Mutating a nanobody against a Legionella LuxR family regulator

The target is a LuxR family transcriptional regulator from Legionella, possibly a single domain of it, and the binder is a 125-residue nanobody. Every structure and outcome here reflects how a prediction model sees the interface, and none comes from the bench.

Target sequence: MKTEELLLLNHLEHLFELASVNVYSKDIKGCFMSSNQTMLEVNNIPSEQDILGATDYDLAWKEQAPALIKNDQEVIQTNKAKTYIEPVWLNGEQLHCYISHKRPLRTSLGKVIGVFGLSFLLEDENSFINTVNEITALSNSNLSKQIQDVGEQPFLRGRHLTKRQMDCLYYLVKGMTIKQIANTLNLSPKTVEHYLDAVKVKLKCRNRTELITTALQMPAIREQL

Starting nanobody: QVQLQESGGGLVQPGGSLRLSCAASGLTRGNYVMGWFRQAPGKEREFVAMIIWTSGTTDYADSVKGRFTISRDNGKNTVYLQMDSLKPEDTAVYYCAAIRGFTGDVDIPEGYASWGQGTQVTVSS

Structure prediction before any mutation:
């Protein structure tokens, strides 16, 4: 292997860990065959040996496992790589959005045996964009702009909301009053107002109409309506 | 550590059948790739068949497709190679191999961490 190729491989490994990229593979039944350190840390798993044979139902994002597995199966069945936006709840408190690139995992004989995936979290988009800019400066690419544009889509704006903030927003979109939301969530009306004020700040909405319009474009809200 | 023991080799006439077994001990919870390889005199070890333990997904070298079947018995931690319509060209030492997790290439010997001692299969009239 040439010195330049060794240097590039070392940069890629370093880049994946700096950018917090999950790297993994699964068989056709969704059982993990490999995972990198980033994936283990996000899911509080001590070692790769402990994730082998597990599925997404065993991970921190287990509530979204059906949607993640559906995407995996699409890649396996079509035998074509595809990129997805995969929103998940981590630890039940915040919505996080992953950009996930998935491709069929094949033997050298061409048999599809599973899926290989790379995923990265948009929660840290500035750090990731800076890292990608360093790579694209080496490769003369405009990938960083495309990633930034994806991160500014209305349906990704909710990725910084806590679960309680998202619940308040959901019931507001359904037409509930502050008092009704408070009763439903077992909170005070003042607490609900605080959560919705924080939501307006995080979503950069000036009024209730903008808040509702923005919320209707968020997958986590739309899927529950 | 995974330890592998092959059995079932022997002498058989062309067109005959043999069933090889690979008993695995030391398997822990996880996902494994199990493979059969063979080595004829004067040749390198070549891929025959593989199976992914949890999914049951199999693949075969072109030279054995339709004649050989790899399978597993979860209760006995055993992998089988059913060899039908045997030819003189199938004469070799057959090796069982295993790896825990994914290593990239599952159809080359370098993709496996554990190996059995081998069992001789001879196809001759």
């Amino acid at each position: 292997m040439k010195t330049e190729e060794l240097l590039l491989l070392n940069h890629l490994e370093h880049l994946f860990e700096l950018a917090s990229v999950n790297v993994y593979s699964k068989d056709i039944k969704g059982c993990f065959m490999s995972s990198n350190q980033t994936m283990l840390e996000v899911n509080n798993i001590p070692s790769e040996q402990d994730i082998l044979g597990a599925t997404d139902y065993d991970l921190a994002w287990k509530e979204q496992a059906p949607a993640l597995i559906k995407n995996d199966q699409e890649v396996i069945q079509t035998n074509k790589a595809k990129t997805y936006i995969e929103p998940v709840w981590l630890n039940g408190e915040q919505l996080h959005c992953y950009i996930s690139h998935k491709r069929p995992l094949r033997t050298s004989l061409g048999k599809v045996i599973g899926v290989f995936g790379l995923s990265f979290l948009l929660e840290d988009e500035n750090s990731f964009i800076n890292t990608v800019n360093e790579i694209t400066a080496l490769s003369n690419s405009n990938l960083s702009k495309q990633i930034q544009d994806v991160g500014e889509q209305p349906f990704l704006r909710g990725r910084h909301l806590t679960k309680r903030q998202m619940d308040c927003l959901y019931y507001l979109v359904k037409g509930m009053t502050i008092k009704q939301i408070a009763n439903t969530l077992n909170l005070s009306p003042k607490t609900v107002e605080h959560y919705l004020d924080a939501v307006k700040v995080k979503l950069k909405c000036r009024n209730r109409t903008e808040l509702i319009t923005t919320a209707l474009q968020m997958p986590a809200i739309r899927e529950q309506l | 550590q995974v330890q592998l023991q092959e059995s079932g080799g022997g002498l058989v006439q062309p067109g005959g059948s043999l069933r090889l077994s690979c008993a695995a001990s030391g398997l822990t919870r996880g996902n494994y790739v199990m493979g059969w390889f063979r080595q004829a005199p004067g040749k390198e070890r070549e891929f025959v068949a593989m199976i992914i333990w949890t999914s049951g997904t199999t693949d075969y070298a072109d030279s054995v497709k339709g004649r050989f079947t790899i399978s597993r018995d979860n209760g006995k931690n055993t992998v089988y190679l059913q060899m039908d319509s045997l030819k003189p060209e199938d004469t070799a030492v057959y090796y069982c191999a295993a790896i825990r997790g994914f290593t990239g290439d599952v159809d080359i010997p370098e993709g496996y961490a554990s190996w059995g001692q081998g069992t001789q299969v001879t196809v001759s009239s």

Residues are numbered sequentially along each chain, not by an antibody scheme. The nanobody starts on a surface of strands and loops. Its N31 (CDR1) and T54 (CDR2) hydrogen bond to target D27, while CDR2's I52 rests against target D27 and M33. In CDR3, R100 reaches target Q49 and L52, and F102 lies on target M33 and L105, pairing its backbone with that of M33. Binder F47, D59 and D107 meet the target loop from T107 to K111.

Each mutant is built on and compared with the parent sequence, meaning the best design so far, which changes only where stated.

D59I, in CDR2, is expected to reduce affinity. The aspartate hydrogen bonds to target T107 and lies against K111, whereas isoleucine touches target I113 instead. The pose shifts, and binder N31 and T54 lose their bonds to target D27, although binder S55 gains one. An acid probably suits this polar, lysine-bearing loop better than a hydrocarbon does.

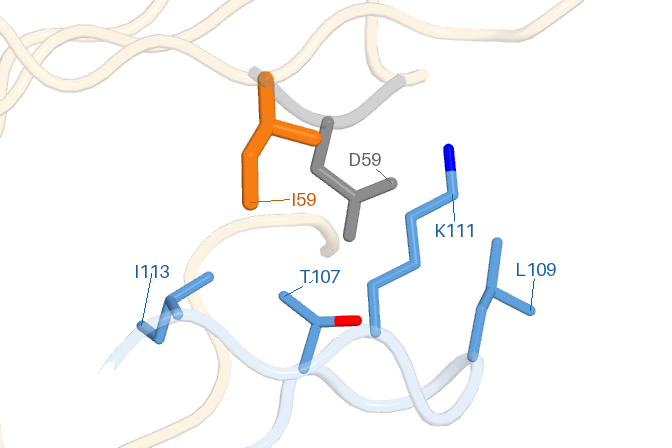
D59I near target T107, L109, K111 and I113, with the old side chain gray, the new one orange and target residues blue. Here and below, any dashes link polar atoms that lie close in one sampled model; the text counts only contacts that most of the models share.

With G101A, in CDR3, computed binding goes down sharply. The glycine only grazes target M33 and L52, yet adding a methyl group leaves the model unable to place the nanobody reliably. Space may be tight, or the loop may need a backbone shape that glycine adopts most easily.

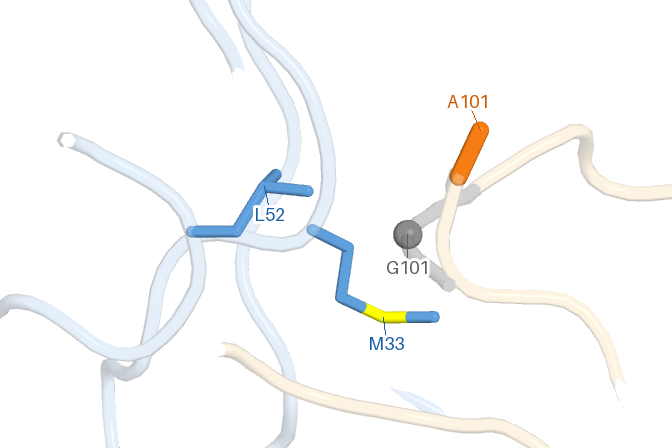
G101A, overlaid on the parent's pose, beside target M33 and L52.

G101L is expected to be a much weaker binder than the parent sequence. Leucine might seem a natural partner for target M33 and L52, but no dependable complex emerges. As with alanine, lack of room or the loss of glycine's flexibility could be responsible.

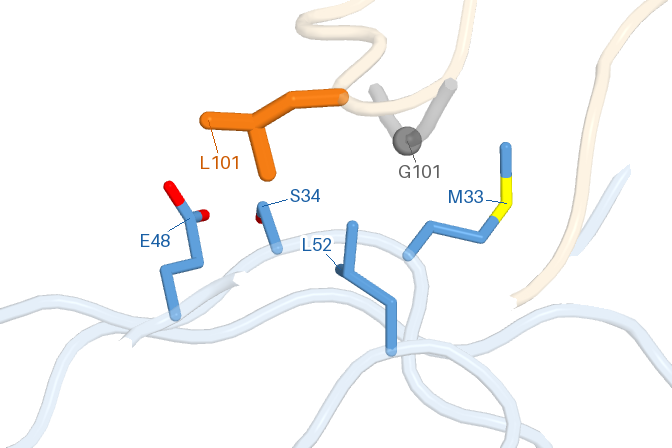
G101L, overlaid on the parent's pose, with target M33, S34, E48 and L52.

When S55T in CDR2 is combined with G101D in CDR3, predicted affinity falls steeply. The serine had rested on target D27 and K29 and the glycine near M33 and L52, and the mutant's placement is now uncertain. The earlier glycine replacements make G101D a suspect, but the effect of S55T cannot be separated out.

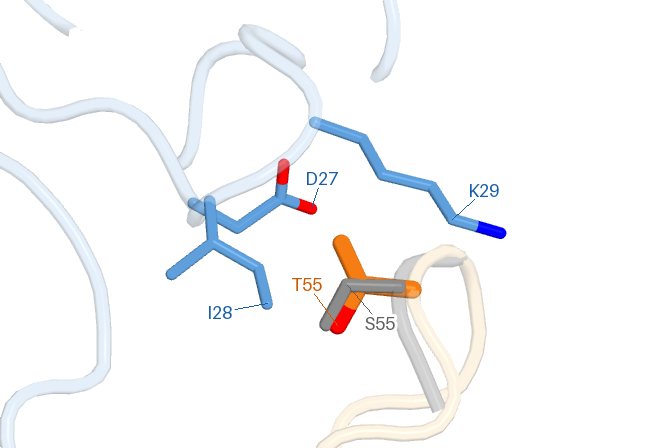
S55T from the double mutant, overlaid on the parent's pose, by target D27, I28 and K29.

S55R on its own is expected to hurt badly. Arginine could in principle pair with target D27, but the model finds no convincing arrangement. A long, positive side chain may fit poorly where the small serine sits, especially with target K29 alongside.

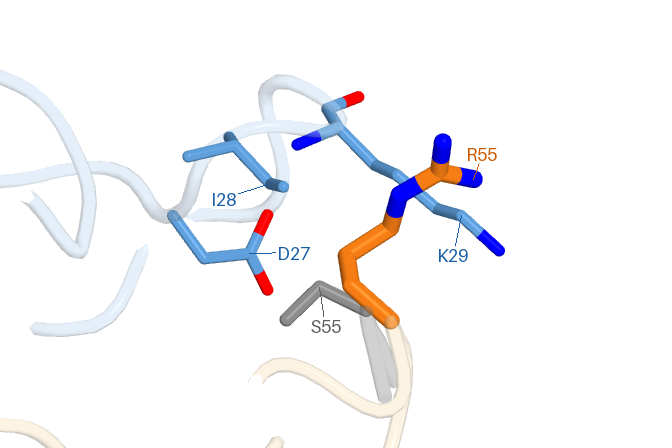
S55R, overlaid on the parent's pose, by target D27, I28 and K29.

For F102P, in CDR3, computed binding drops a long way. The phenylalanine covers target M33 and L105 and makes a backbone hydrogen bond with M33, while the mutant has no trustworthy pose. Proline removes the aromatic ring and the backbone NH and also constrains the loop, any of which could matter.

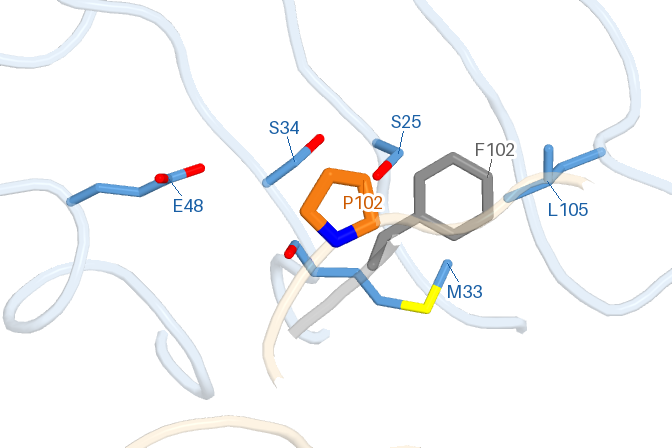
F102P with target S25, M33, S34, E48 and L105.

N31H, in CDR1, is expected to reduce affinity greatly. Asparagine hydrogen bonds to target D27, and with histidine the nanobody no longer docks convincingly. Histidine can also donate a hydrogen bond, so its larger ring may be the difficulty in this pose.

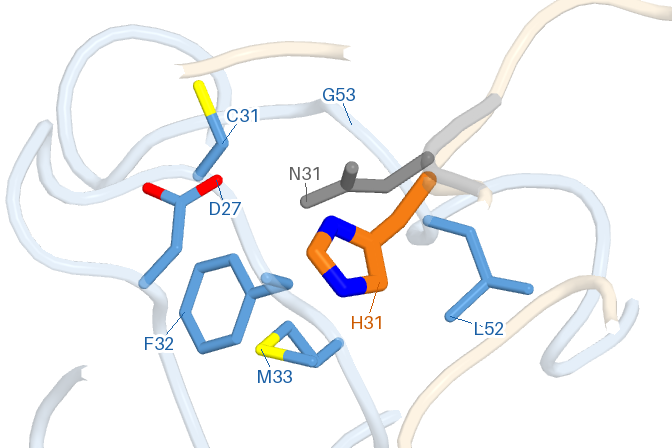
N31H, overlaid on the parent's pose, near target D27, C31, M33 and L52.

With T54I in CDR2 and G104S in CDR3, predicted affinity rises sharply. Threonine had bonded to target D27 and touched C31, whereas isoleucine lies on target L52 and G53, a plausible home for a nonpolar group. Binder position 104, previously without a steady contact, now brushes target R106, T107 and S108. The pose shifts, and binder S55 and T57 take over hydrogen bonding to target D27 from N31 and T54. This mutant alone cannot divide the credit between its mutations. It becomes the parent sequence.

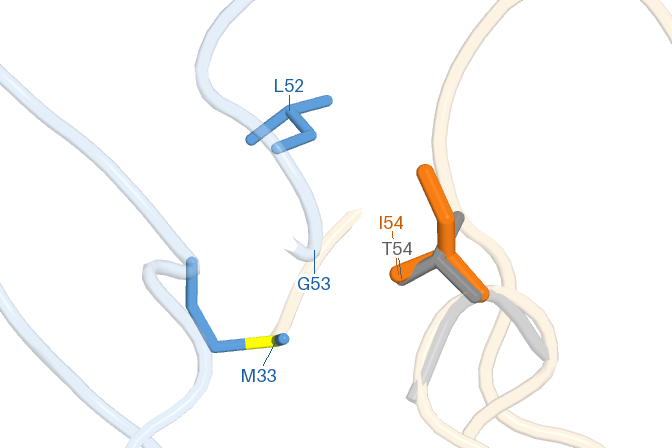
T54I with target M33, L52 and G53, the old binder overlaid on the new pose.

G111S, in the binder's CDR3, is expected to enhance affinity. Neither glycine nor serine here keeps in contact with the target, but the rest of the loop adjusts. Binder S104 gains a hydrogen bond to the backbone of target R106 and settles against I113. Binder D107 bonds to target S108 in place of D105, while giving up its bond to target T107 and its packing against L109. The serine may act indirectly by steadying CDR3. This mutant is carried forward as the parent sequence.

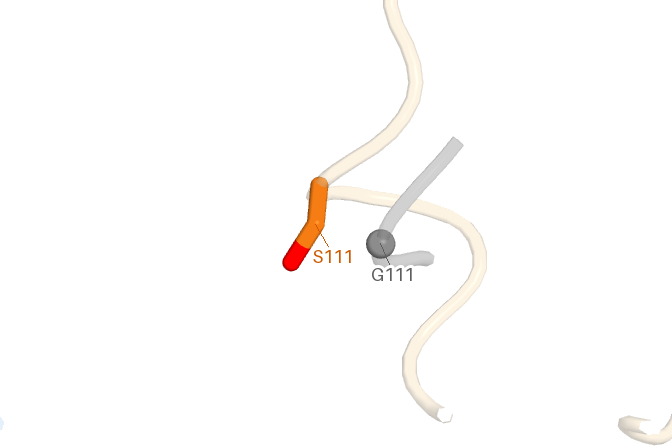
Binder G111S, with no target residue near enough to draw.

Pairing S104R with D107T, both in CDR3, is expected to give a far weaker binder. The serine had nestled against target L105, R106 and I113, and the aspartate had bonded to the S108 side chain and the backbone of S108 and L109. No reliable pose remains. Arginine may be too large and too positive beside target R106, or threonine may be unable to reproduce those bonds.

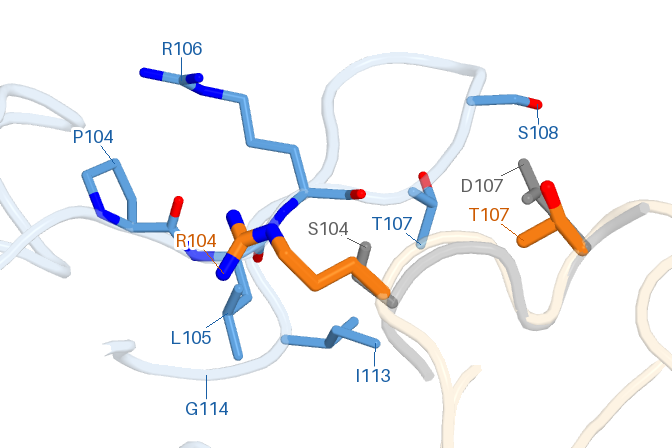
S104R and D107T, overlaid on the parent's pose, along target L105 to S108 and I113.

F102Y sends computed binding far down. In the current parent, phenylalanine sits on target M33 and I113. Tyrosine keeps both, adds D27 and L105, and hydrogen bonds to the I113 backbone. However, binder S104 loses target I113, and binder D107 loses its bond to the backbone of target L109. Making room for the hydroxyl may disturb the rest of CDR3, so extra contacts at one position need not be a net gain.

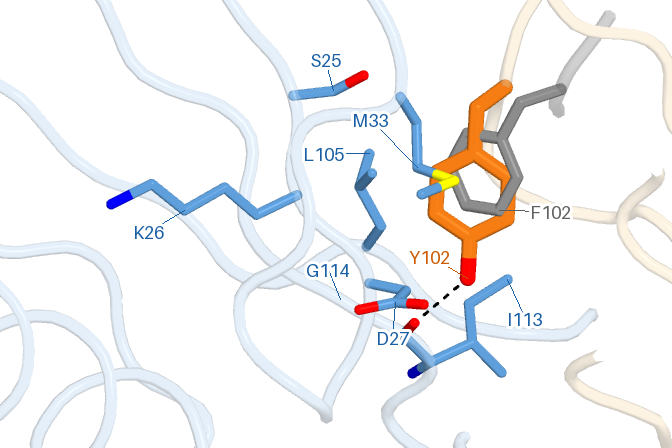
F102Y among target S25, D27, M33, L105 and I113.

R29N in CDR1 together with D107Y in CDR3 is expected to hurt severely. In the parent, the arginine leans on target Q49 and forms a salt bridge with D50, while the aspartate grips the target's S108 and L109. The mutant cannot be positioned with confidence. Both mutations remove a charged group that has a partner, and either could account for the result.

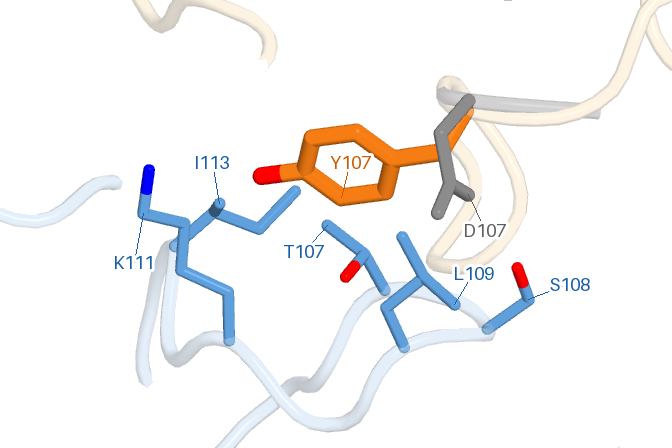
D107Y, overlaid on the parent's pose, near target T107, S108, L109 and K111.

After D105E, in CDR3, predicted affinity is essentially unchanged. Both acids only skim target R106, T107 and S108. A faint contact with target M1 disappears, as does binder I108's contact with target S108. The position seems peripheral enough to accept a longer side chain, and the parent sequence is kept.

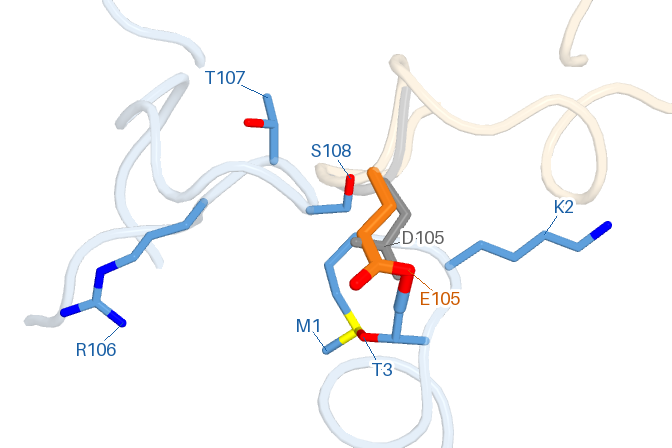
Binder D105E near target M1, R106, T107 and S108.

With R29Q in CDR1 and S104Y in CDR3, computed binding goes down heavily, and the model settles on no clear pose. Glutamine cannot make arginine's salt bridge to target D50, and tyrosine may overfill serine's place by target L105, R106 and I113. Neither mutation is tested alone, so the cause stays open.

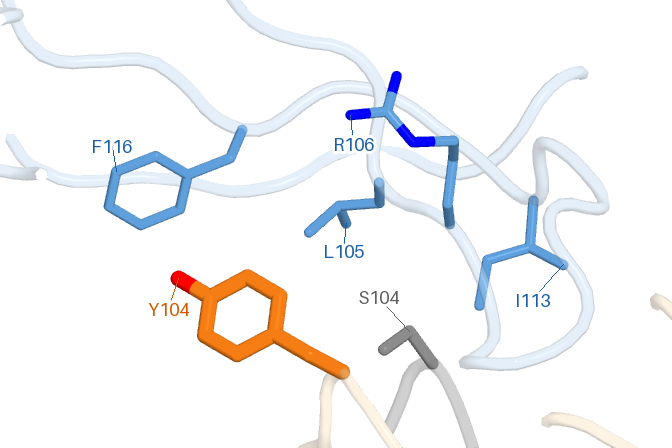
S104Y with target L105, R106, I113 and F116.

I54T, which restores the starting CDR2 residue, is expected to reduce affinity greatly. Contact with target L52 and G53 gives way to the old hydrogen bond to D27 and contact with C31. The pose shifts, binder N31 returns to target D27, and binder R29 loses target Q49 and D50. This reversal isolates position 54: even with both new CDR3 serines present, isoleucine matters, probably by holding the nanobody in the more favorable pose.

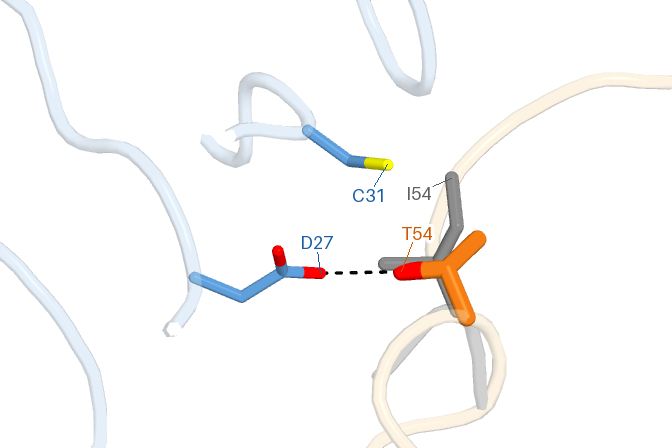
I54T with target D27 and C31, the old binder overlaid on the new pose.

For G30L, in CDR1, predicted affinity falls a long way. Glycine lightly touches target Q49 and L52, and leucine only Q49. Binder N31 and F102 pick up target L52 and S25 respectively, but binder R29 loses Q49 and its salt bridge to D50, and binder S104 leaves I113. Leucine may reshape CDR1 and pull the neighboring arginine out of position.

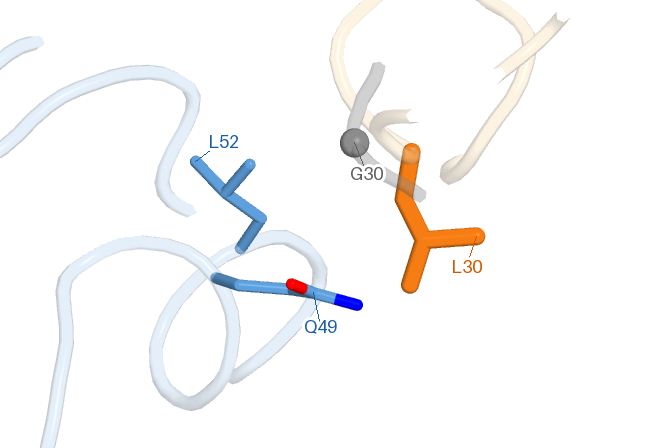
G30L beside target Q49 and L52.

D105L, in CDR3, leaves computed binding about where it was. Leucine presses on target T107 and S108, which aspartate only skimmed, while binder I108 loses its contact with target S108. The charge at this position appears dispensable, and the parent sequence stays.

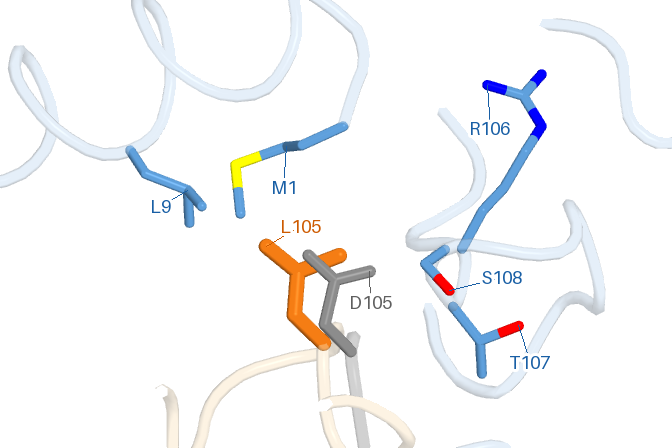
Binder D105L near target M1, L9, R106, T107 and S108.

The best design overall carries T54I, G104S and G111S. Its interface is modelled with confidence, and it is expected to be a much stronger binder than the starting nanobody.

Final nanobody: QVQLQESGGGLVQPGGSLRLSCAASGLTRGNYVMGWFRQAPGKEREFVAMIIWISGTTDYADSVKGRFTISRDNGKNTVYLQMDSLKPEDTAVYYCAAIRGFTSDVDIPESYASWGQGTQVTVSS

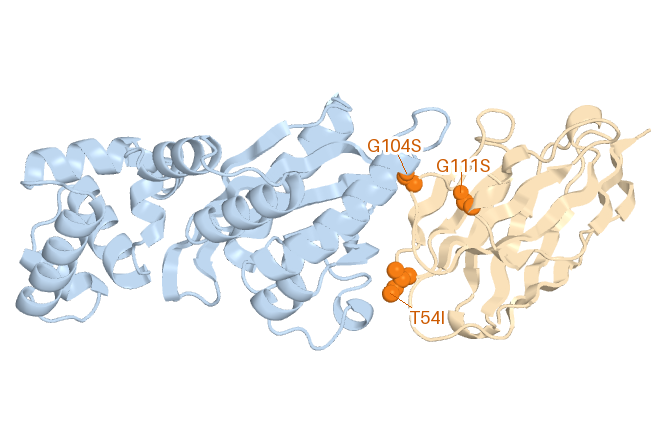
The final complex, with the target pale blue, the binder pale orange and side chains that differ from the start as orange spheres.

Against this target, the predictions favor nonpolar packing bordered by well-placed polar groups. The clearest preference is for isoleucine over threonine at binder position 54, lying on target L52 and G53, with the small hydroxyl side chains of binder S55 and T57 serving target D27. Binder I52 and F102 cover target M33, and F102 and V106 cover target I113. At position 102, phenylalanine is preferred to both tyrosine and proline.

Around these, the favored design pairs binder R29 with target D50, binder D59 with target K111, and binder D107 with target S108 and L109, while the compact S104 reaches the backbone of target R106. The support for R29, S104 and D107 is less direct, since they are only mutated in pairs. Serine at binder position 111 is predicted to help without a steady target contact, and position 105 accepts either an acid or leucine. Binder K65 lies near the like-charged target K111, a possible liability that remains untested.

The predictions argue against replacing the binder's glycines at 30 and 101 or removing its acid at 59. In the starting pose, they also disfavor histidine at 31 and arginine at 55. New contacts appear to be of little value when they come at the cost of the R29 salt bridge or CDR3's hold on the target.